Researcher: The target is the flagellar transcriptional regulator FlhD from Thauera, possibly just one domain of it: MKNEPFGEEVEELNLLYLMLAQRMLTQDRTSAKFRLKINDAVADVLLSLKPRQVRQLAACNQLLCRLVFDDAERFKALVENRRLEGLTGLHAAIVLASEGEDEAQ

The starting binder is a 73-residue minibinder: SEEEVREDIEDYREIFAFLLRKSPNPSALIRFIRATVDVIVAQVGGKNELGALYATELTKTANEVIDEFLANQ

A model of the two together, with the target as the first chain:
């Protein structure tokens, strides 16, 4: 029997991501677009997905979400500062990523 | 159509069962499933007969999956 590395964990994460994204867009589209870093066209596609399509997409063996930090120094600085404050480190990283509107190259 | 509703419900059943089967934190996932169902039900319920069927069957299916999971604990 052959196990794909991380296959089920990636599928689980993709399912949670897609369903959460749909819920966020349904409850507050403008806020959700900002937090997910997506435009109207992508938001419309996400909202149009039937659960069959969600299952198929989640099982594609690719991680659908990505880390919004593409600058290693900014990411490192967040980790170092937030570690000193303990329990809020990872939560604060998510909030700061959501508030960032310019993505550094 | 009613056939499309039943297809959606079966796909949701598979999703919920998949998420719960080896969860290290089932309480959090049960809350996630409940929140997801609540939003969908609010969107489709009360619009027409198909929406009412969707809302009823989705709620019933989610409860069945959760109850089945809890019974195996």
């Amino acid at each position: 029997m052959k196990n794909e590395p991380f296959g089920e964990e990636v599928e689980e994460l993709n399912l949670l991501y897609l369903m959460l994204a749909q819920r966020m867009l349904t409850q507050d589209r403008t806020s959700a677009k900002f937090r997910l870093k997506i435009n109207d066209a992508v938001a419309d596609v996400l909202l149009s997905l039937k659960p069959r399509q969600v299952r198929q997409l989640a099982a594609c063996n690719q991680l659908l979400c990505r880390l919004v930090f593409d600058d290693a120094e900014r990411f490192k600085a967040l980790v170092e500062n937030r570690r000193l404050e303990g329990l809020t480190g990872l939560h604060a990283a998510i909030v700061l990523a959501s508030e960032g509107e310019d993505e550094a190259q | 159509s009613e056939e499309e509703v039943r297809e959606d419900i079966e796909d949701y059943r598979e999703i919920f069962a998949f998420l719960l089967r080896k969860s290290p934190n089932p309480s959090a996932l049960i809350r996630f499933i409940r929140a997801t169902v609540d939003v969908i039900v609010a969107q489709v319920g009360g619009k027409n007969e198909l929406g009412a069927l969707y809302a009823t069957e989705l709620t019933k299916t989610a409860n069945e999956v959760i109850d089945e999971f809890l019974a195996n604990q």

What does the site look like?

Modeller: It is mostly helical. The target's Leu15, Leu16, Met19 and Leu20 form a hydrophobic patch, with Glu8, Glu11 and Glu12 to one side, Arg23 and Thr26 to another, and Lys50, Pro51, Arg52 and Arg55 nearby. The binder meets it with its first two helices. Nothing here is measured in a lab: structures and outcomes alike are computed.

Researcher: The first step changes the binder's Arg6 to Tyr and Glu10 to Asp. Is binding impaired?

Modeller: No, it is predicted to improve, and this becomes the working design. Neither first-helix position keeps a steady target contact before or after, so contacts don't explain the gain.

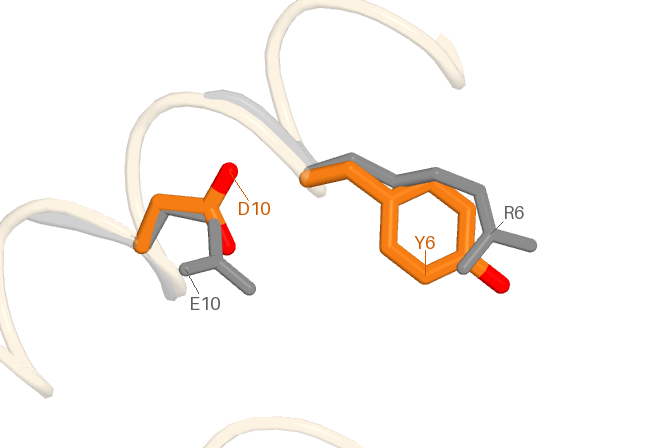
Arg6 to Tyr and Glu10 to Asp, with no target residue close enough to draw; close-ups show old side chains gray, new ones orange and target residues blue. Throughout, dashed lines are the polar contacts of just the one model drawn; the description keeps to bonds found in a majority of the models.

Researcher: What is the net effect of Phe32 to Leu, in the second helix?

Modeller: Essentially none is predicted, so Phe32 stays. Its ring lies against the target's Leu16, Met19 and Leu20, while leucine reaches only Leu16. The binder's Leu19 and Thr36 take over from its Tyr12 and Ile15 against target Met19, so repacking may compensate.

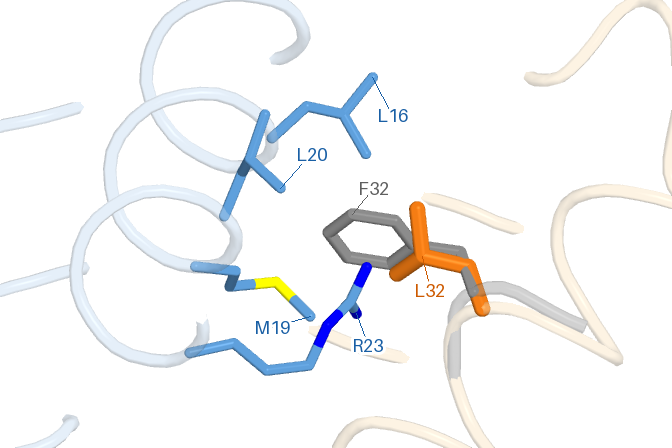
Phe32 to Leu, with target Leu16, Met19, Leu20 and Arg23.

Researcher: Does Gln43 to Glu make binding tighter or looser?

Modeller: Neither, by prediction, and it is not kept. Both similarly shaped side chains rest on target Thr26. A salt bridge from binder Arg21 to target Glu8 disappears at no apparent cost.

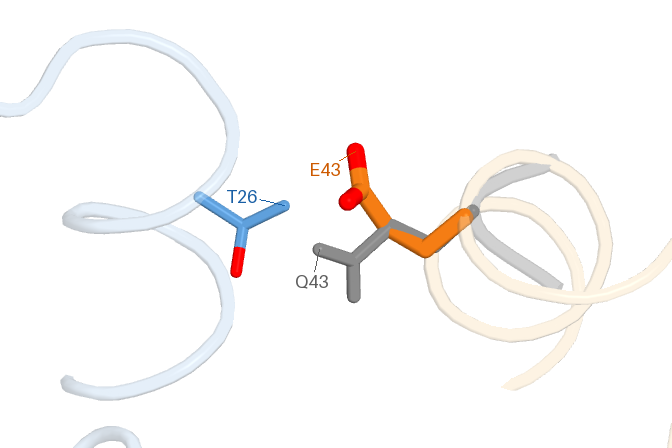
Gln43 to Glu, with target Thr26.

Researcher: Does Lys22 to Ala together with Gln43 to Glu outperform the working design?

Modeller: Yes, it is predicted to, and both edits carry forward. Lys22 has no steady contact, whereas alanine settles against target Glu12. Glu43 still meets target Thr26, and the Arg21 bridge again goes. Since Glu43 alone is neutral, the alanine probably makes the difference, perhaps by allowing a closer approach.

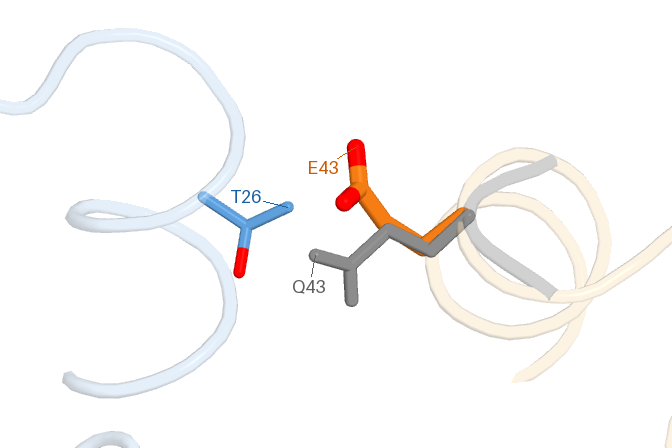
Gln43 to Glu, with target Thr26.

Researcher: Do Glu14 to Arg and Phe32 to Ser impair binding?

Modeller: Yes, severely in the prediction, so both are dropped. Arg14 puts a positive charge beside target Arg55, where glutamate sits comfortably. Small, polar Ser32 leaves the hydrophobic patch and only grazes target Arg23. Either could explain the loss.

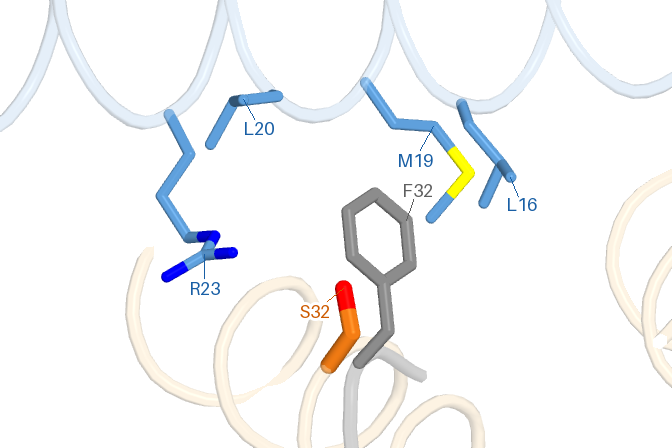
Phe32 to Ser, with target Leu16, Met19, Leu20 and Arg23.

Researcher: What is the net effect of Phe18 to Tyr, Pro24 to Tyr and Val39 to Asn?

Modeller: A large predicted loss, with no reliable placement of the binder, so none is kept. Phe18 normally lies across the target's Glu8, Glu11, Glu12 and Leu15, loop residue Pro24 brushes its Glu12, and Val39 meets its Arg23, Thr26 and Gln27. Added bulk or polarity might disturb any of these.

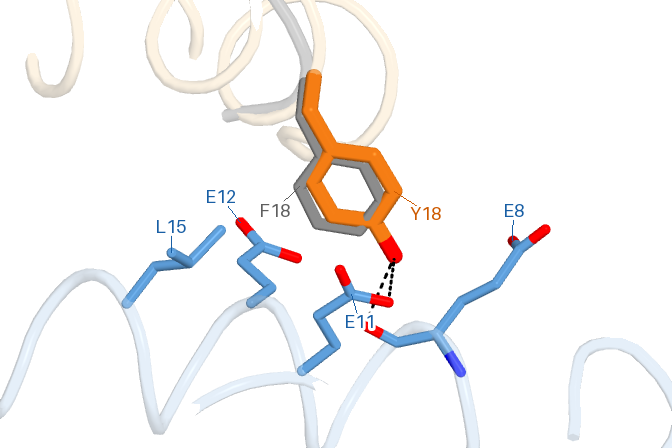
Phe18 to Tyr, with target Glu8, Glu11, Glu12 and Leu15.

Researcher: Is binding tighter or looser with Val39 to Thr alone?

Modeller: Much looser, as modelled, so Val39 stays. Threonine keeps the same target neighbours and adds a hydrogen bond to Gln27, while the backbone of binder Phe32 gains one to target Arg23. These contacts don't explain the loss.

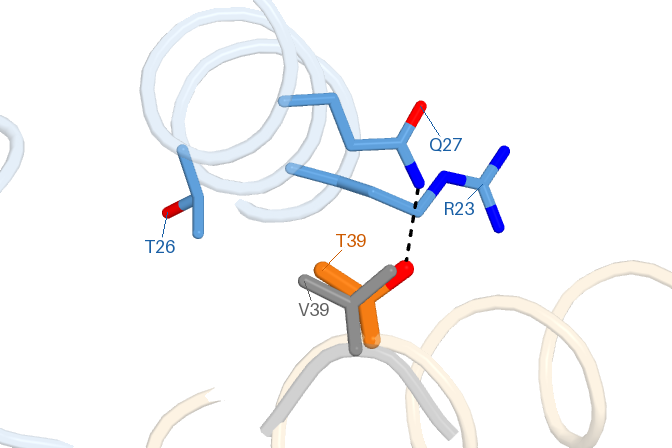
Val39 to Thr, with target Arg23, Thr26 and Gln27.

Researcher: Does a variant with Glu14 to Tyr and Ile15 to Trp outperform the working design?

Modeller: No, it is predicted to fall far short, with no dependable pose, and is discarded. Ile15 fits among the target's Leu15, Met19 and Arg55, where tryptophan may be too large. Tyr14 also removes a negative charge beside that arginine.

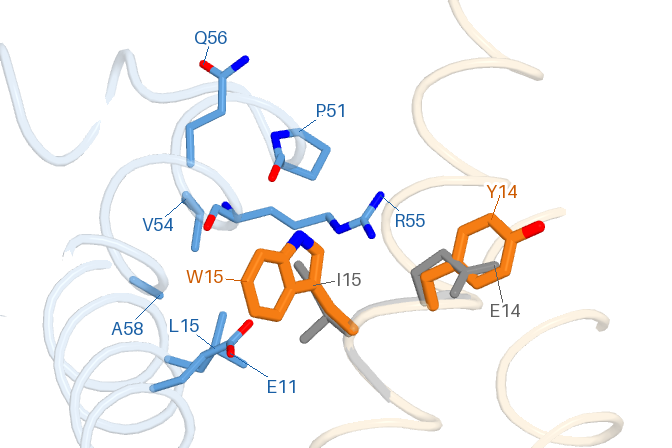
Ile15 to Trp and Glu14 to Tyr, overlaid on the earlier pose, with target residues including Leu15, Pro51, Val54 and Arg55.

Researcher: Is binding impaired by Ile15 to Glu with Val39 to Glu?

Modeller: Yes, heavily by prediction; the pose is uncertain and neither edit stays. Both replace a branched hydrophobic residue with an acid. Despite the target arginines nearby, burying a charge against the target's Leu15 and Met19 is probably costly, though position 39 may contribute.

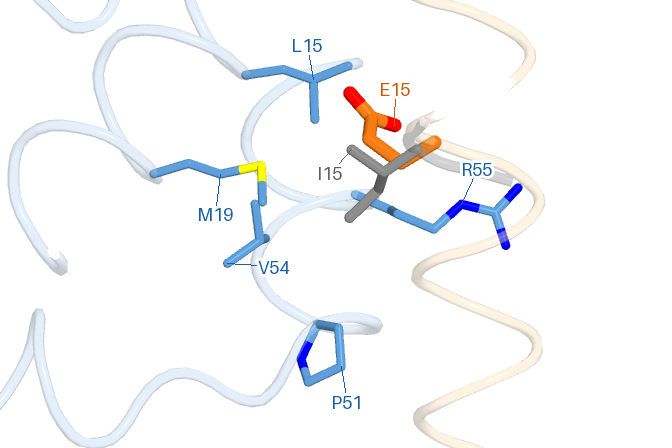
Ile15 to Glu, overlaid on the earlier pose, with target Leu15, Met19, Pro51, Val54 and Arg55.

Researcher: What comes of Glu14 to Asp and Leu19 to Arg?

Modeller: A large computed loss with no trustworthy pose, so both are dropped. Binder Leu19 covers the target's Leu15 and Leu16, a poor setting for arginine's charge. Asp14 stays acidic but may be too short to rest on target Arg55. Their effects can't be separated.

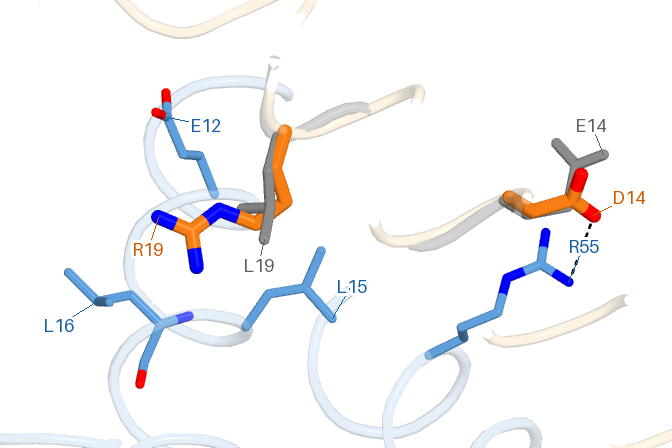
Leu19 to Arg and Glu14 to Asp, with target Glu12, Leu15, Leu16 and Arg55.

Researcher: Does Leu29 to Glu, in the second helix, tighten or loosen binding?

Modeller: It is predicted to tighten it, and joins the working design. By now Leu29 only skims target Leu16, so little packing is sacrificed. But glutamate lands near the like charge of target Glu12, so the contacts don't account for the gain.

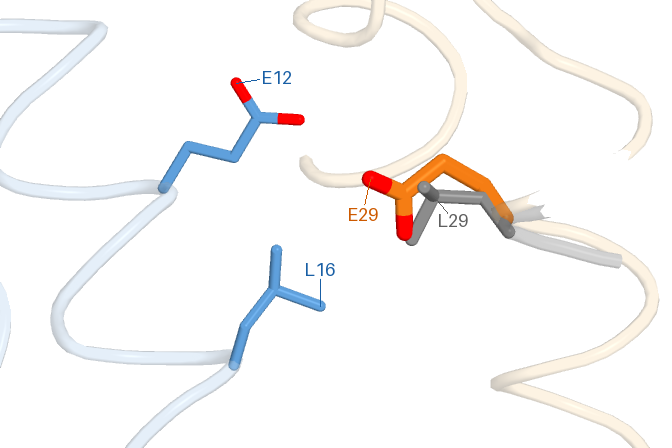
Leu29 to Glu, with target Glu12 and Leu16.

Researcher: Do Ser23 to Ala, Pro24 to Ser and Val39 to Thr together outperform the working design?

Modeller: Yes, in the prediction, and all three are kept. In the binder's loop, position 23 still brushes target Glu12 and position 24 has no steady contact. Thr39 meets target Arg23 and Thr26 but not Gln27, and binder Thr36 gains target Met19. Threonine at 39 fares badly earlier, so its effect seems to depend on context, and no single edit earns the credit.

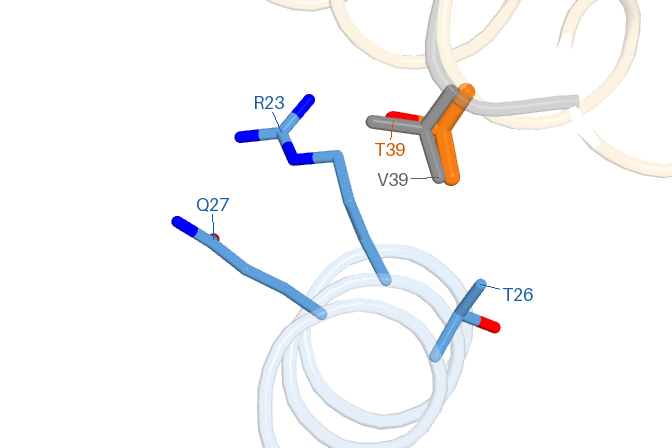
Val39 to Thr, with target Arg23, Thr26 and Gln27.

Researcher: Do Glu29 to Gln and Phe32 to Gly impair binding?

Modeller: Yes, greatly as modelled, and neither is kept. Gln29 just grazes the target's Glu12 and Leu16. Gly32 retains the backbone hydrogen bond to target Arg23 but abandons Leu16, Met19 and Leu20. As with serine, losing hydrophobic cover is the likelier cause, though it isn't isolated.

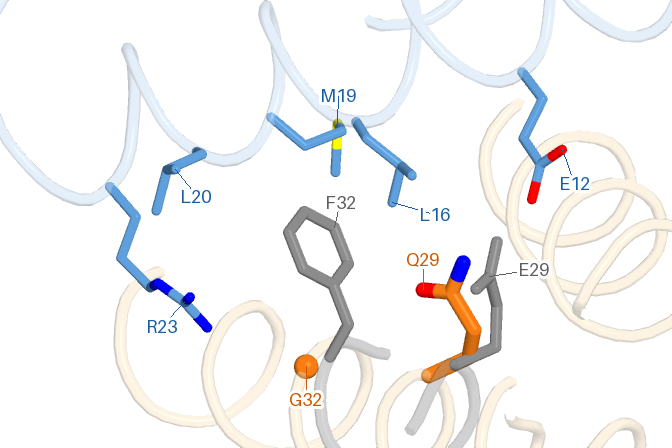
Phe32 to Gly and Glu29 to Gln, with target Glu12, Leu16, Met19, Leu20 and Arg23.

Researcher: What is the net effect of Glu29 to Ala and Glu57 to Leu?

Modeller: No real change is predicted, so the working design stands. Ala29 has no steady target contact, nor does either residue at 57, in the third helix. Binder Thr36 loses target Met19. This suggests that position 29 need not be acidic.

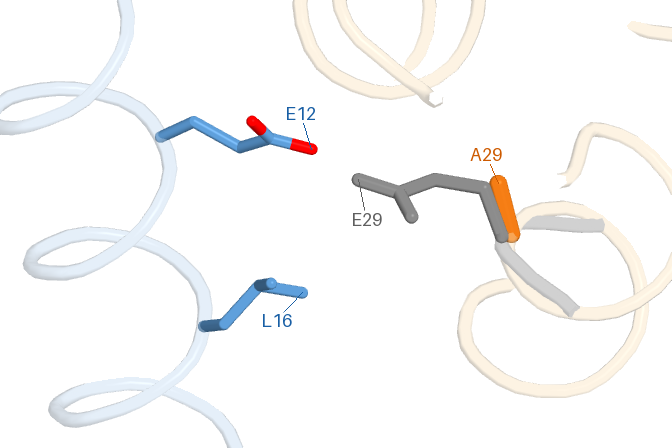
Glu29 to Ala, with target Glu12 and Leu16.

Researcher: Is binding tighter or looser with Glu14 to Arg and Ile15 to Asp?

Modeller: Far looser by prediction, with no settled pose, so both go. Ile15 now packs against the target's Leu15, Met19, Pro51 and Arg55. Aspartate would bring charge into that largely nonpolar spot, and Arg14 could again repel target Arg55.

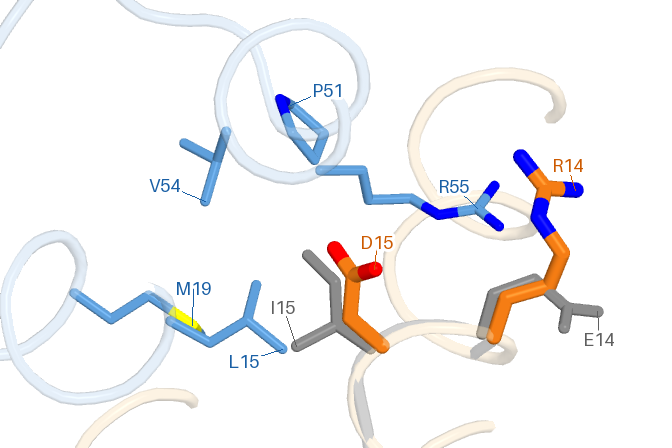
Ile15 to Asp and Glu14 to Arg, overlaid on the earlier pose, with target Leu15, Met19, Pro51, Val54 and Arg55.

Researcher: Does Asp11 to Leu with Ala22 to Tyr outperform the working design?

Modeller: No, it is predicted to do far worse, can't be placed reliably, and is dropped. Asp11 nestles against the target's Pro51, Arg52 and Arg55, forming a salt bridge with Arg55 that leucine cannot make. Tyrosine may also crowd the target's Glu8 and Glu12, which Ala22 touches.

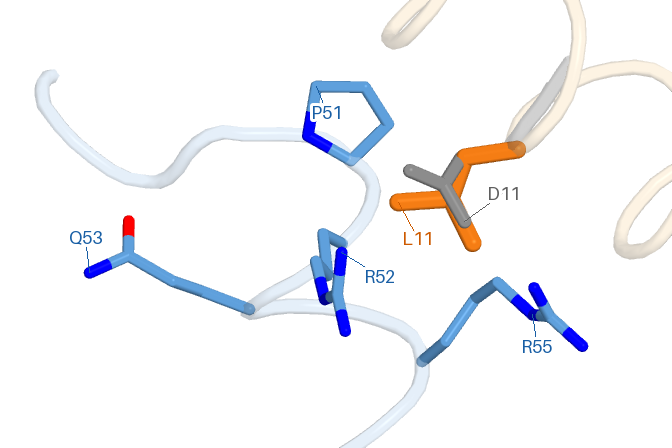
Asp11 to Leu, overlaid on the earlier pose, with target Pro51, Arg52, Gln53 and Arg55.

Researcher: Is binding impaired by Glu29 to Ile, Thr39 to Asp and Val65 to Ala?

Modeller: Yes, sharply in the prediction, so none stays. Ile29 gains packing on target Leu16, and Asp39 trades packing on target Arg23 and Thr26 for a salt bridge to Arg23. Binder Ala35 loses that arginine, while Thr36 shifts to it from target Met19. Position 65 makes no steady target contact but could affect the fold. The new contacts apparently don't offset the disturbance.

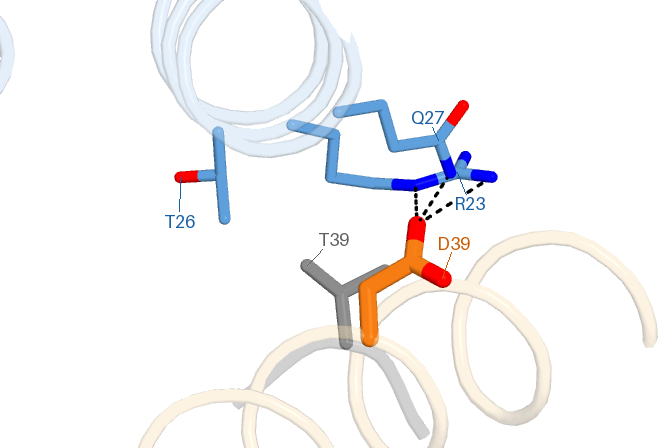
Thr39 to Asp, with target Arg23, Thr26 and Gln27.

Researcher: What is the net effect of Glu14 to Pro and Ala35 to Leu?

Modeller: A predicted loss, and neither is kept. Pro14 still touches target Arg55, and Leu35 still touches target Arg23. However, binder Asp11 loses its packing and salt bridge with Arg55, and binder Tyr12 loses target Met19. Proline may distort the first helix, though the leucine could contribute.

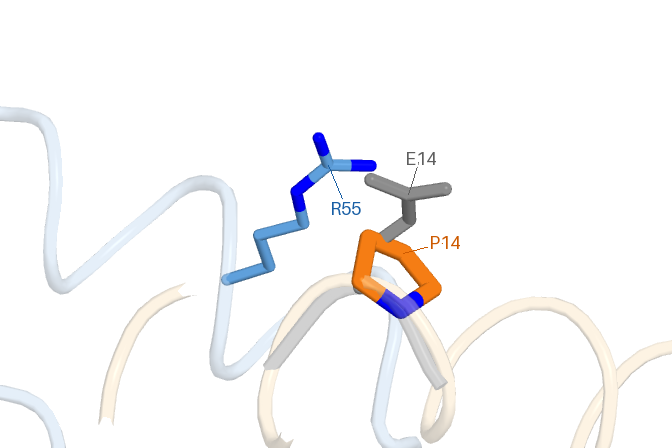
Glu14 to Pro, with target Arg55.

Researcher: Do Asp8 to Val, Tyr12 to Asp and Ala35 to Trp tighten or loosen binding?

Modeller: They are predicted to loosen it greatly, leaving no credible pose, and are discarded. Valine can't keep Asp8's salt bridge to target Lys50, aspartate lacks Tyr12's ring for covering target Met19 and Pro51, and tryptophan may crowd target Arg23. Any of these could be responsible.

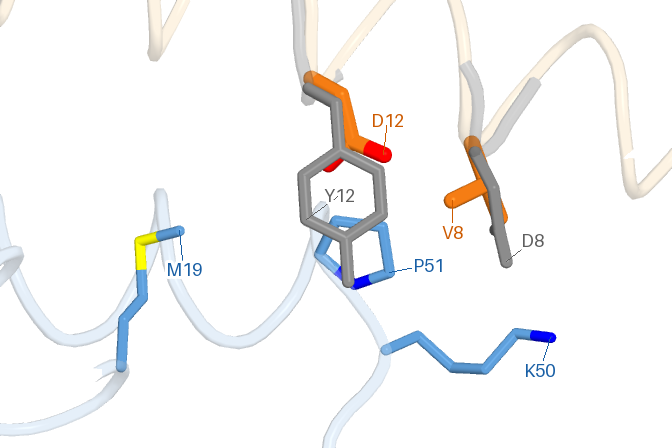
Asp8 to Val and Tyr12 to Asp, overlaid on the earlier pose, with target Met19, Lys50 and Pro51.

Researcher: Which design is best overall?

Modeller: The one carrying Arg6 to Tyr, Glu10 to Asp, Lys22 to Ala, Ser23 to Ala, Pro24 to Ser, Leu29 to Glu, Val39 to Thr and Gln43 to Glu. It is predicted to bind far better than the start, with a confidently modelled interface.

Its sequence is: SEEEVYEDIDDYREIFAFLLRAASNPSAEIRFIRATVDTIVAEVGGKNELGALYATELTKTANEVIDEFLANQ

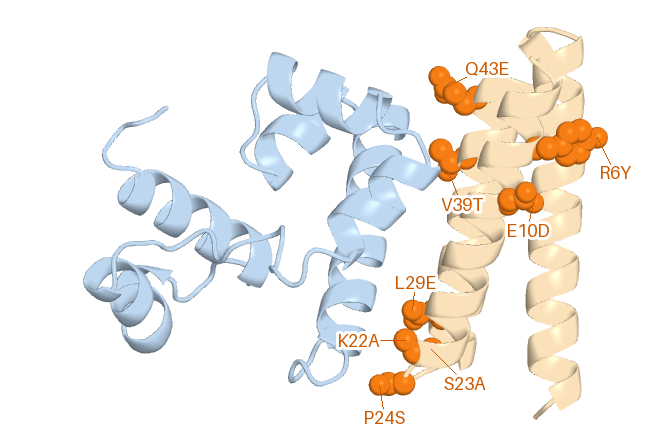
The final complex, with the target pale blue, the binder pale orange and side chains that differ from the start as orange spheres.

Researcher: What does this target want from a binder?

Modeller: The predictions favor hydrophobic cover for the target's Leu15, Leu16, Met19 and Leu20, supplied by the binder's Tyr12, Ile15, Phe18, Leu19 and Phe32, with leucine tolerated at 32. They favor acids at binder positions 8, 11 and 14, facing the target's Lys50 and Arg55. At the edges, alanine suits 22 and 35, and valine or threonine suits 39 depending on context. The gains come from edits around this core, often without an explanatory contact.

They argue against charges at binder positions 15 and 19, great bulk at 15 or 22, tiny residues at 32, and arginine or proline at 14, although these lessons rest on combined edits. An extra hydrogen bond or salt bridge is no guarantee of better predicted binding.